Engineer: The target is ribosomal silencing factor RsfS from Chloroflexota: MEVSTLEPVELARIIVDLASDKKGEDIVLMDMRPVSPMADFFVIVSGTSGRQLKAIIDHIGQEVKETHHIRPWRVEGEPNNGWVLIDFGDVVVHVFLPEKRAYYDLEGLWREAPVMVRMQ

The starting minibinder is: SEMEEFMKKLEEELIALKSYQEMIDKLEEIASNMKDKLSKKFIEPLIEDTKQEKKESGGGVYKPLPIMVIEQIAFLVYKDKTQ

The predicted pose of the binder on its target:
């Protein structure tokens, strides 16, 4: 089976753009490579409602699959709970309601990770 | 590696828990033994959300933490023990 040659950093940047397409707010791309073995990059984005979180999640999943033939290993959490994770292996996407984002504060936890993109 | 073995063992232990109360008890044990304040600040909200889910479920079906969250916990515990 042929595997896509898309580099993790390229996938992460594409995901930032897709989140922005669905009006995701406060989009952050973090380089996790120096601080964690679990992923190369985190993309963190806020939406204003469970419905928007679902729209962001669905858009990312559909476009990455259709354009790059990449599927997530798993999608966990529920939009109505305010935190959903899309795990692409090397890239993990965290889609939050703002209250949950501040509550868990992954950016503070991993503050030593370089921030490559910060988009309002 | 030693990190991978430690993390896998803790991850499997957390995945094997079968109730909200077991998860709450284990997370409280983990938090109480950690030295790193930022790691505690990540785990404490998980404890509180698990307590809330237990309350809202009325003792019903247990819904475990996401796998990625469990992996983050395991790494934070390993890091705390080795520093």

Analyst: Every structure and outcome here is a computed prediction, with no binding measurements behind it.

Engineer: The binder's L76 rests against target L109 and W110. What happens to binding with L76M?

Analyst: It probably deteriorates sharply compared with the starting sequence, which is the reference until a design improves on it. The binder has no reliable placement with methionine, so new contacts are unknown. This hydrophobic patch may need leucine's compact, branched shape.

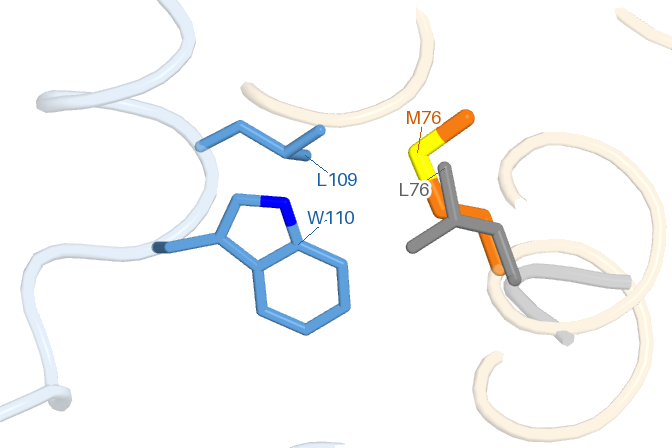
Binder L76M beside target L109 and W110, with the old side chain gray, the new one orange and target residues blue. Each close-up shows one of several predicted models, with close polar atoms joined by dashes; the description keeps to bonds found in a majority of the models.

Engineer: Binder D49 forms a salt bridge with target K100 and a hydrogen bond to Y104. Would you expect D49H to help?

Analyst: No, it should greatly hinder engagement, and the bound arrangement becomes uncertain. Histidine lacks aspartate's negative charge, so it presumably gives up the salt bridge and may miss the tyrosine too.

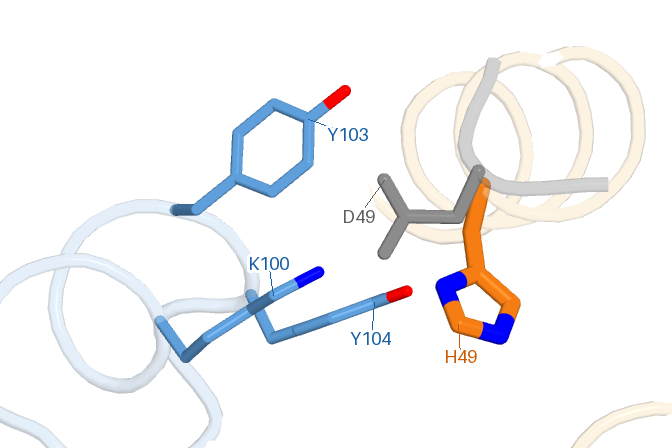
D49H laid onto the earlier design's pose, with target K100, Y103 and Y104.

Engineer: I'm thinking about S39T, where the binder's serine only grazes target L109. Worth it?

Analyst: Not for binding; no real change is expected. Threonine also just brushes L109. It keeps a small, neutral hydroxyl side chain, and its extra methyl seems to be accommodated without adding anything useful.

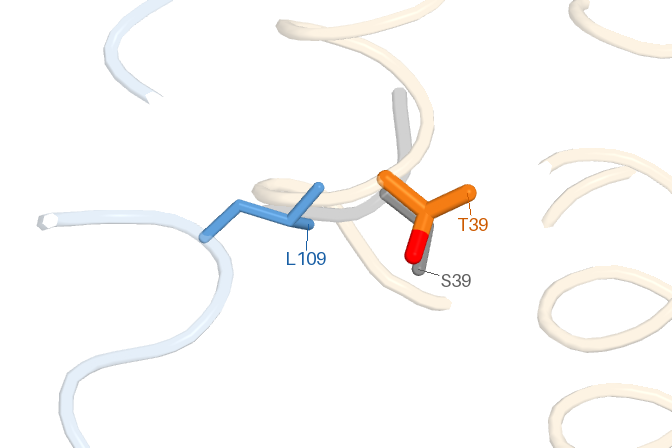
S39T with target L109.

Engineer: K63, in a binder loop, makes a salt bridge with target E78. What happens when the binder carries K63L?

Analyst: Binding probably deteriorates. Leucine finds no lasting partner on the target, and target M38 trades its contact with binder F75 for one with binder M68. The lost charge pair is the simplest explanation.

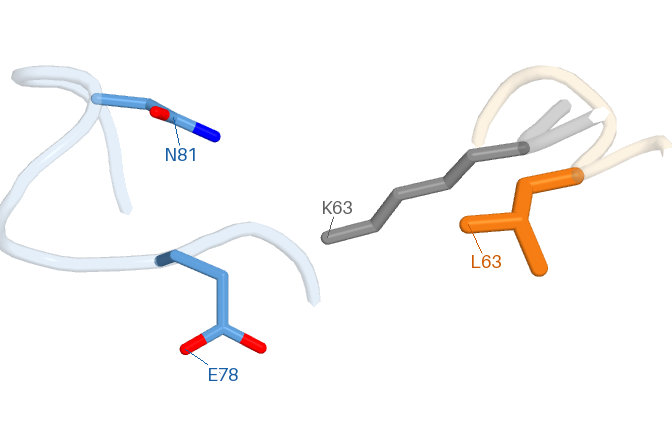
K63L with target E78 and N81.

Engineer: Binder F75 lies across the target loop residues V35, S36, P37, M38 and W110. Would you expect F75Y to help?

Analyst: No, it should hinder engagement. Tyrosine hydrogen-bonds to the V35 backbone and keeps P37 and W110, but loses the packing against V35, S36 and M38. Binder M68 and Q72 pick up target D87 and W110, respectively. Those gains apparently don't repay the loss of phenylalanine's broad fit along the loop.

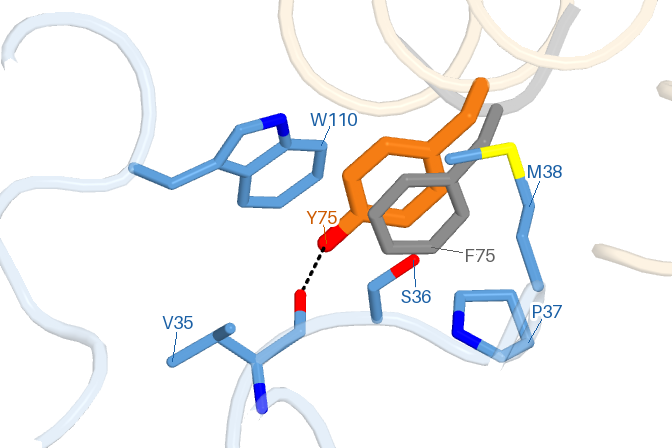
F75Y with target V35, S36, P37, M38 and W110.

Engineer: Binder M68 touches target L85 and V92, and its backbone hydrogen-bonds to target E76. Is M68E worth making?

Analyst: Probably not; binding is predicted to fall steeply. No dependable complex emerges. Glutamate would bring a negative charge onto a hydrophobic strand surface near the target's acidic E76 and D87, which is likely to be costly.

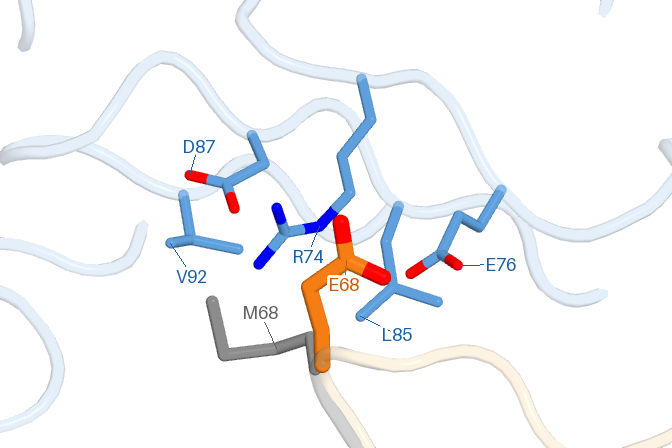
M68E laid onto the earlier design's pose, with target R74, E76, L85, D87 and V92.

Engineer: The binder's F42 nestles among target Y104, L106 and L109. What does F42L do to binding?

Analyst: It probably weakens a great deal, and the binder's position is no longer well defined. Leucine is still hydrophobic, but it likely cannot span these residues as the larger, flat ring does.

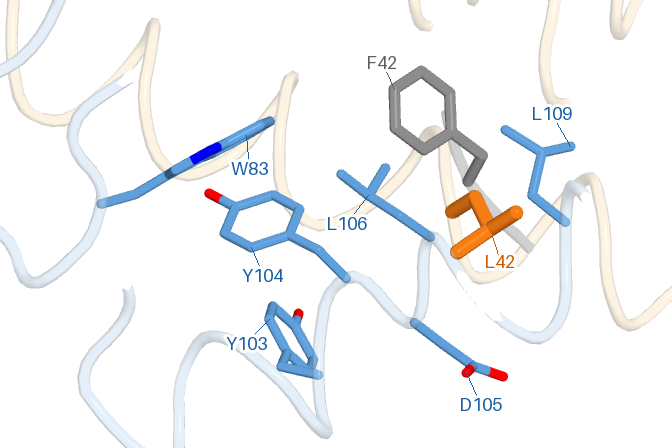
Binder F42L with target W83, Y104, L106, L109 and their neighbors.

Engineer: Back to binder M68, which sits on target L85 and V92. Would you expect M68Q to help?

Analyst: Yes, it should help greatly, and this design becomes the reference. Glutamine keeps L85 and V92 and adds the target's F42, though the backbone hydrogen bond to E76 drops out. Binder Q72 gains target F42 and W110, while binder E71 ends up near the like-charged target D87. A neutral amide may suit this border between hydrophobic and acidic residues, letting the helix settle without glutamate's charge penalty.

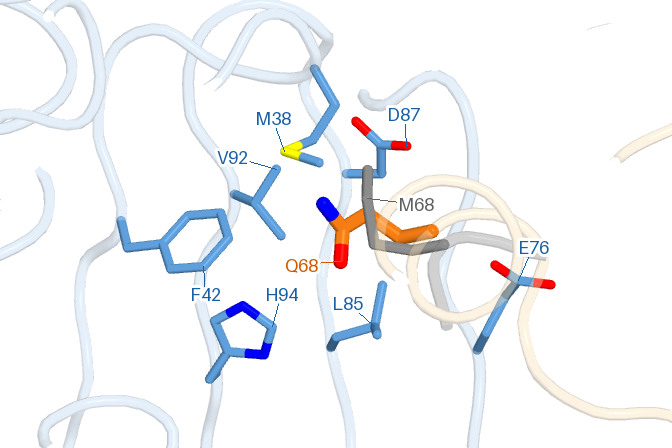
M68Q with target F42, E76, L85, D87, V92 and their neighbors.

Engineer: Binder E71 now touches target M38 and forms a salt bridge with R74, close to D87. I'm thinking about E71K. Worth it?

Analyst: Probably, yes. A gain in binding is predicted, so the reference now carries M68Q and E71K. Lysine keeps the M38 contact and forms no new salt bridge. Relief from repulsion with D87 seems to outweigh losing the pairing with R74.

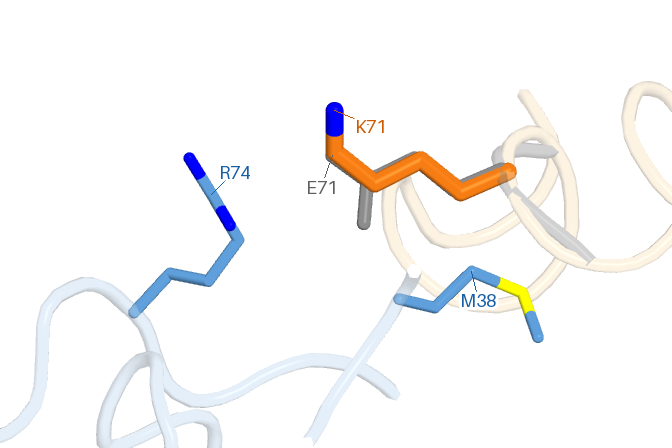
E71K with target M38 and R74.

Engineer: Binder S39 still only skims target L109. What happens to binding with S39D?

Analyst: It probably deteriorates sharply. Aspartate makes just as little contact with L109, but binder Q72 loses target W110 and binder F75 loses target V35. The local contacts don't explain so large a drop. Since threonine is tolerated, charge beside a hydrophobic patch may be the trouble.

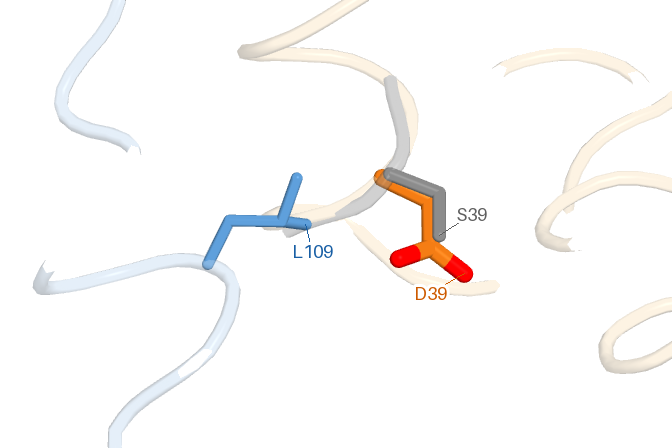
S39D with target L109.

Engineer: Binder P45 leans on target Y103 and Y104. Would you expect P45Y to help?

Analyst: No, predicted engagement seems unaffected, and the reference stays. Tyrosine meets the same residues, and binder D49 adds packing against Y104. Extra aromatic bulk appears to fit here without offering an advantage.

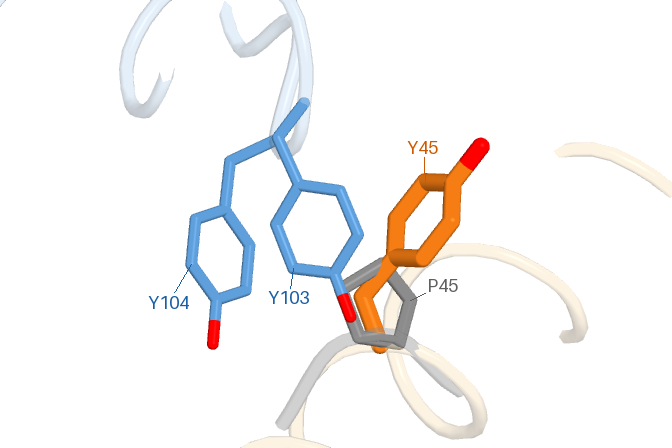
P45Y with target Y103 and Y104.

Engineer: What about L76Y, at the binder leucine against target L109 and W110? Worth it?

Analyst: Probably not; a large fall in binding is predicted, with no trustworthy placement on the target. Tyrosine may be too bulky and polar. Flexible methionine also fares badly, which suggests the site depends on leucine's particular shape.

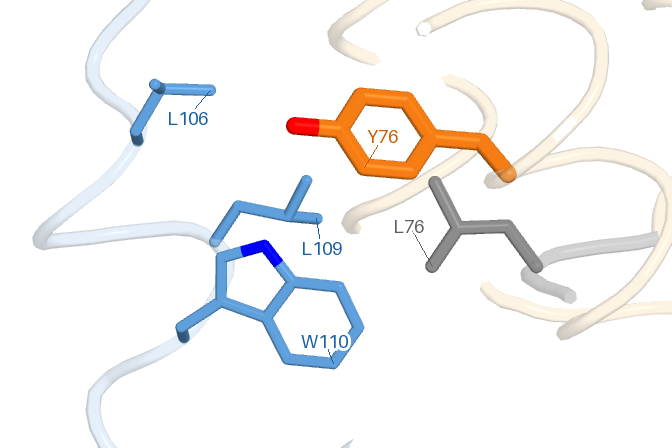
L76Y with target L106, L109 and W110.

Engineer: P66, in the loop just before the binder's fourth helix, contacts target E76 and L85. What happens with P66H?

Analyst: Binding probably becomes much weaker. Histidine retains those contacts and binder Q68 gains target D87, but binder I67 loses its packing against E76, and binder Q72 loses target W110. Proline's rigidity may set the position of the following helix, so replacing it could disturb contacts farther along.

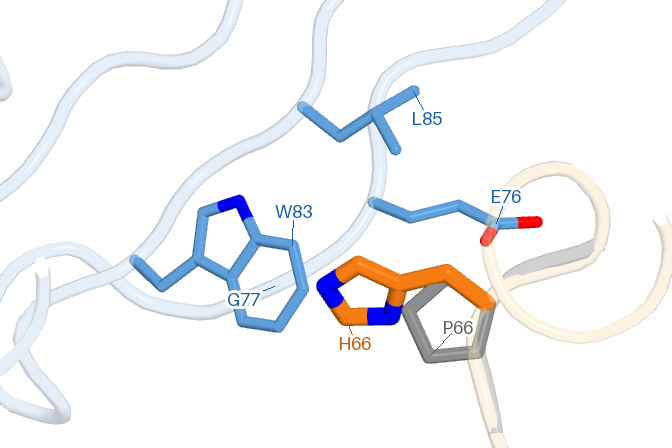
P66H with target E76, G77, W83 and L85.

Engineer: Binder L46 lies against target Y104. Would you expect L46K to help engagement?

Analyst: No, it should hinder it severely. The modelled complex is too uncertain to assign new contacts. Lysine probably removes hydrophobic cover from the tyrosine ring and puts a charge where water has limited access.

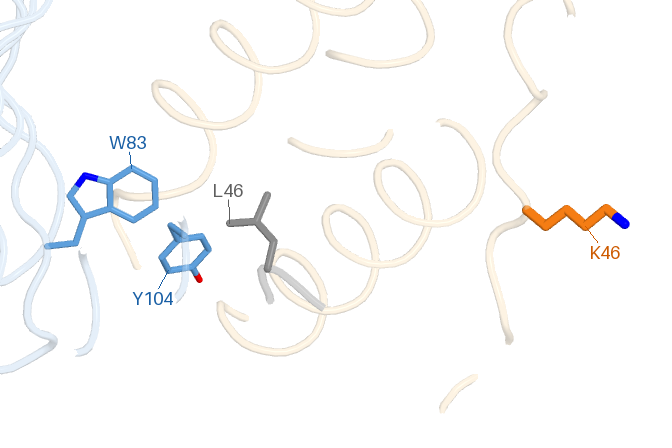
L46K laid onto the earlier design's pose, with target W83 and Y104.

Engineer: In the current reference, binder Q68 touches just target V92. Is the reverse substitution, Q68M, worth making?

Analyst: Probably not; binding is predicted to fall, so glutamine stays. Methionine reaches target M38, L85 and V92, yet binder Q72 loses target F42 and W110. Those same contacts appear with M68Q, supporting the idea that glutamine helps through its neighbor on the helix.

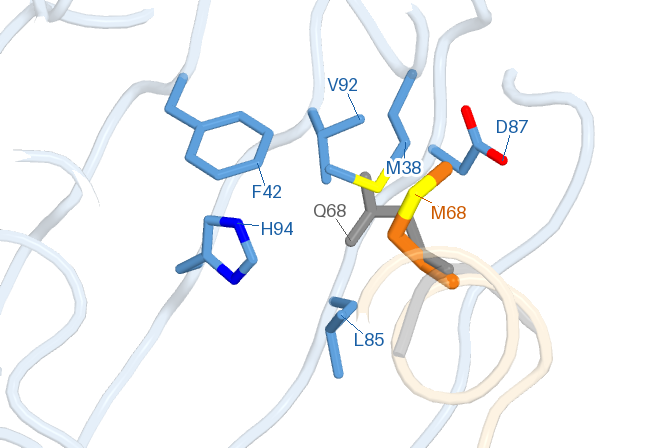
Q68M with target M38, F42, L85, D87, V92 and H94.

Engineer: Binder I67 rests on target R74 and E76, with a backbone hydrogen bond to E76. What happens with I67V?

Analyst: Binding probably stays level, and the reference keeps isoleucine. Valine preserves all those interactions. The hydrogen bond comes from the main chain, and isoleucine's extra carbon seems dispensable.

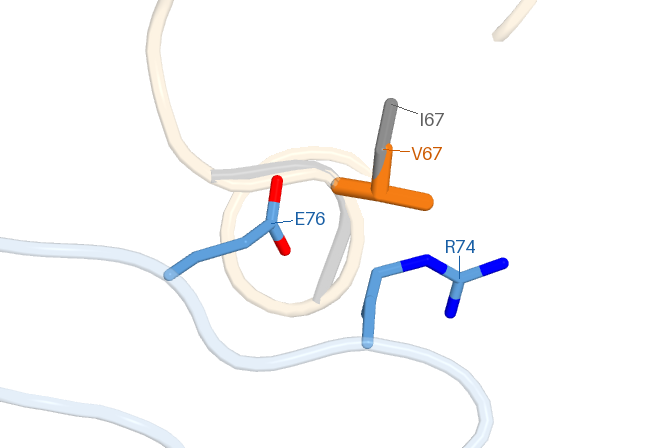
I67V with target R74 and E76.

Engineer: Binder P45 still sits against target Y103 and Y104. Would you expect P45N to help?

Analyst: Yes, it should help, and this design becomes the reference. Asparagine stays against both tyrosines. Its backbone hydrogen-bonds to Y103, and its side chain bonds to the Y103 backbone. Binder D49 gains packing against Y104, but that also happens with P45Y to no benefit, so the hydrogen bonds are the likelier cause.

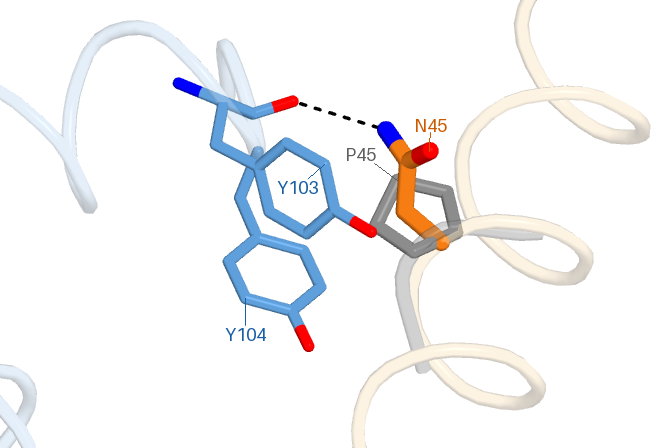
P45N with target Y103 and Y104.

Engineer: Which design is best overall?

Analyst: The one carrying M68Q, E71K and P45N. It is predicted to bind far better than the starting design, with a confidently modelled interface. Its sequence is: SEMEEFMKKLEEELIALKSYQEMIDKLEEIASNMKDKLSKKFIENLIEDTKQEKKESGGGVYKPLPIQVIKQIAFLVYKDKTQ

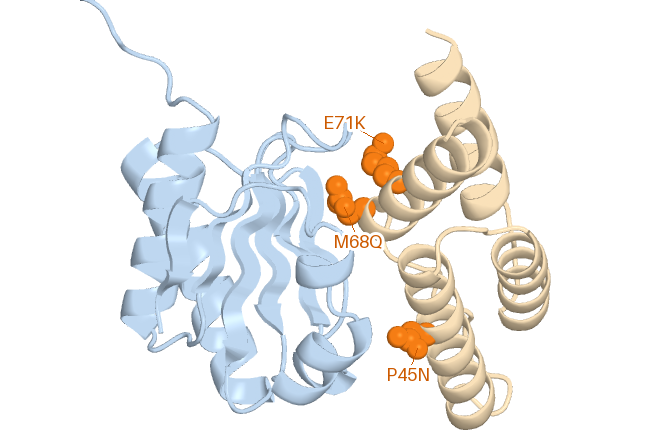
The whole final complex, with the target pale blue, the binder pale orange and the side chains from P45N, M68Q and E71K as orange spheres.

Engineer: What does this target want from a binder?

Analyst: The predictions favor closely fitted hydrophobic side chains on the binder's third and fourth helices. That means F42 against target Y104, L106 and L109, L46 against Y104, F75 across the V35 to M38 loop, and L76 against L109 and W110. Even conservative substitutions at 42, 75 and 76 are predicted to cost binding.

Around that core, they favor specific polar residues on the binder: D49 for target K100 and Y104, N45 for hydrogen bonds with Y103, and neutral Q68, which seems to help binder Q72 reach target F42 and W110. Near target D87, lysine is preferred to glutamate at binder position 71. The binder loop does better keeping P66 and K63, although the K63 salt bridge is absent from the final model.

Threonine at binder position 39, tyrosine at 45 and valine at 67 appear tolerated. The predictions argue against negative charge at 39 or 68, lysine at 46, and giving up the acid at 49 or the rigid proline at 66.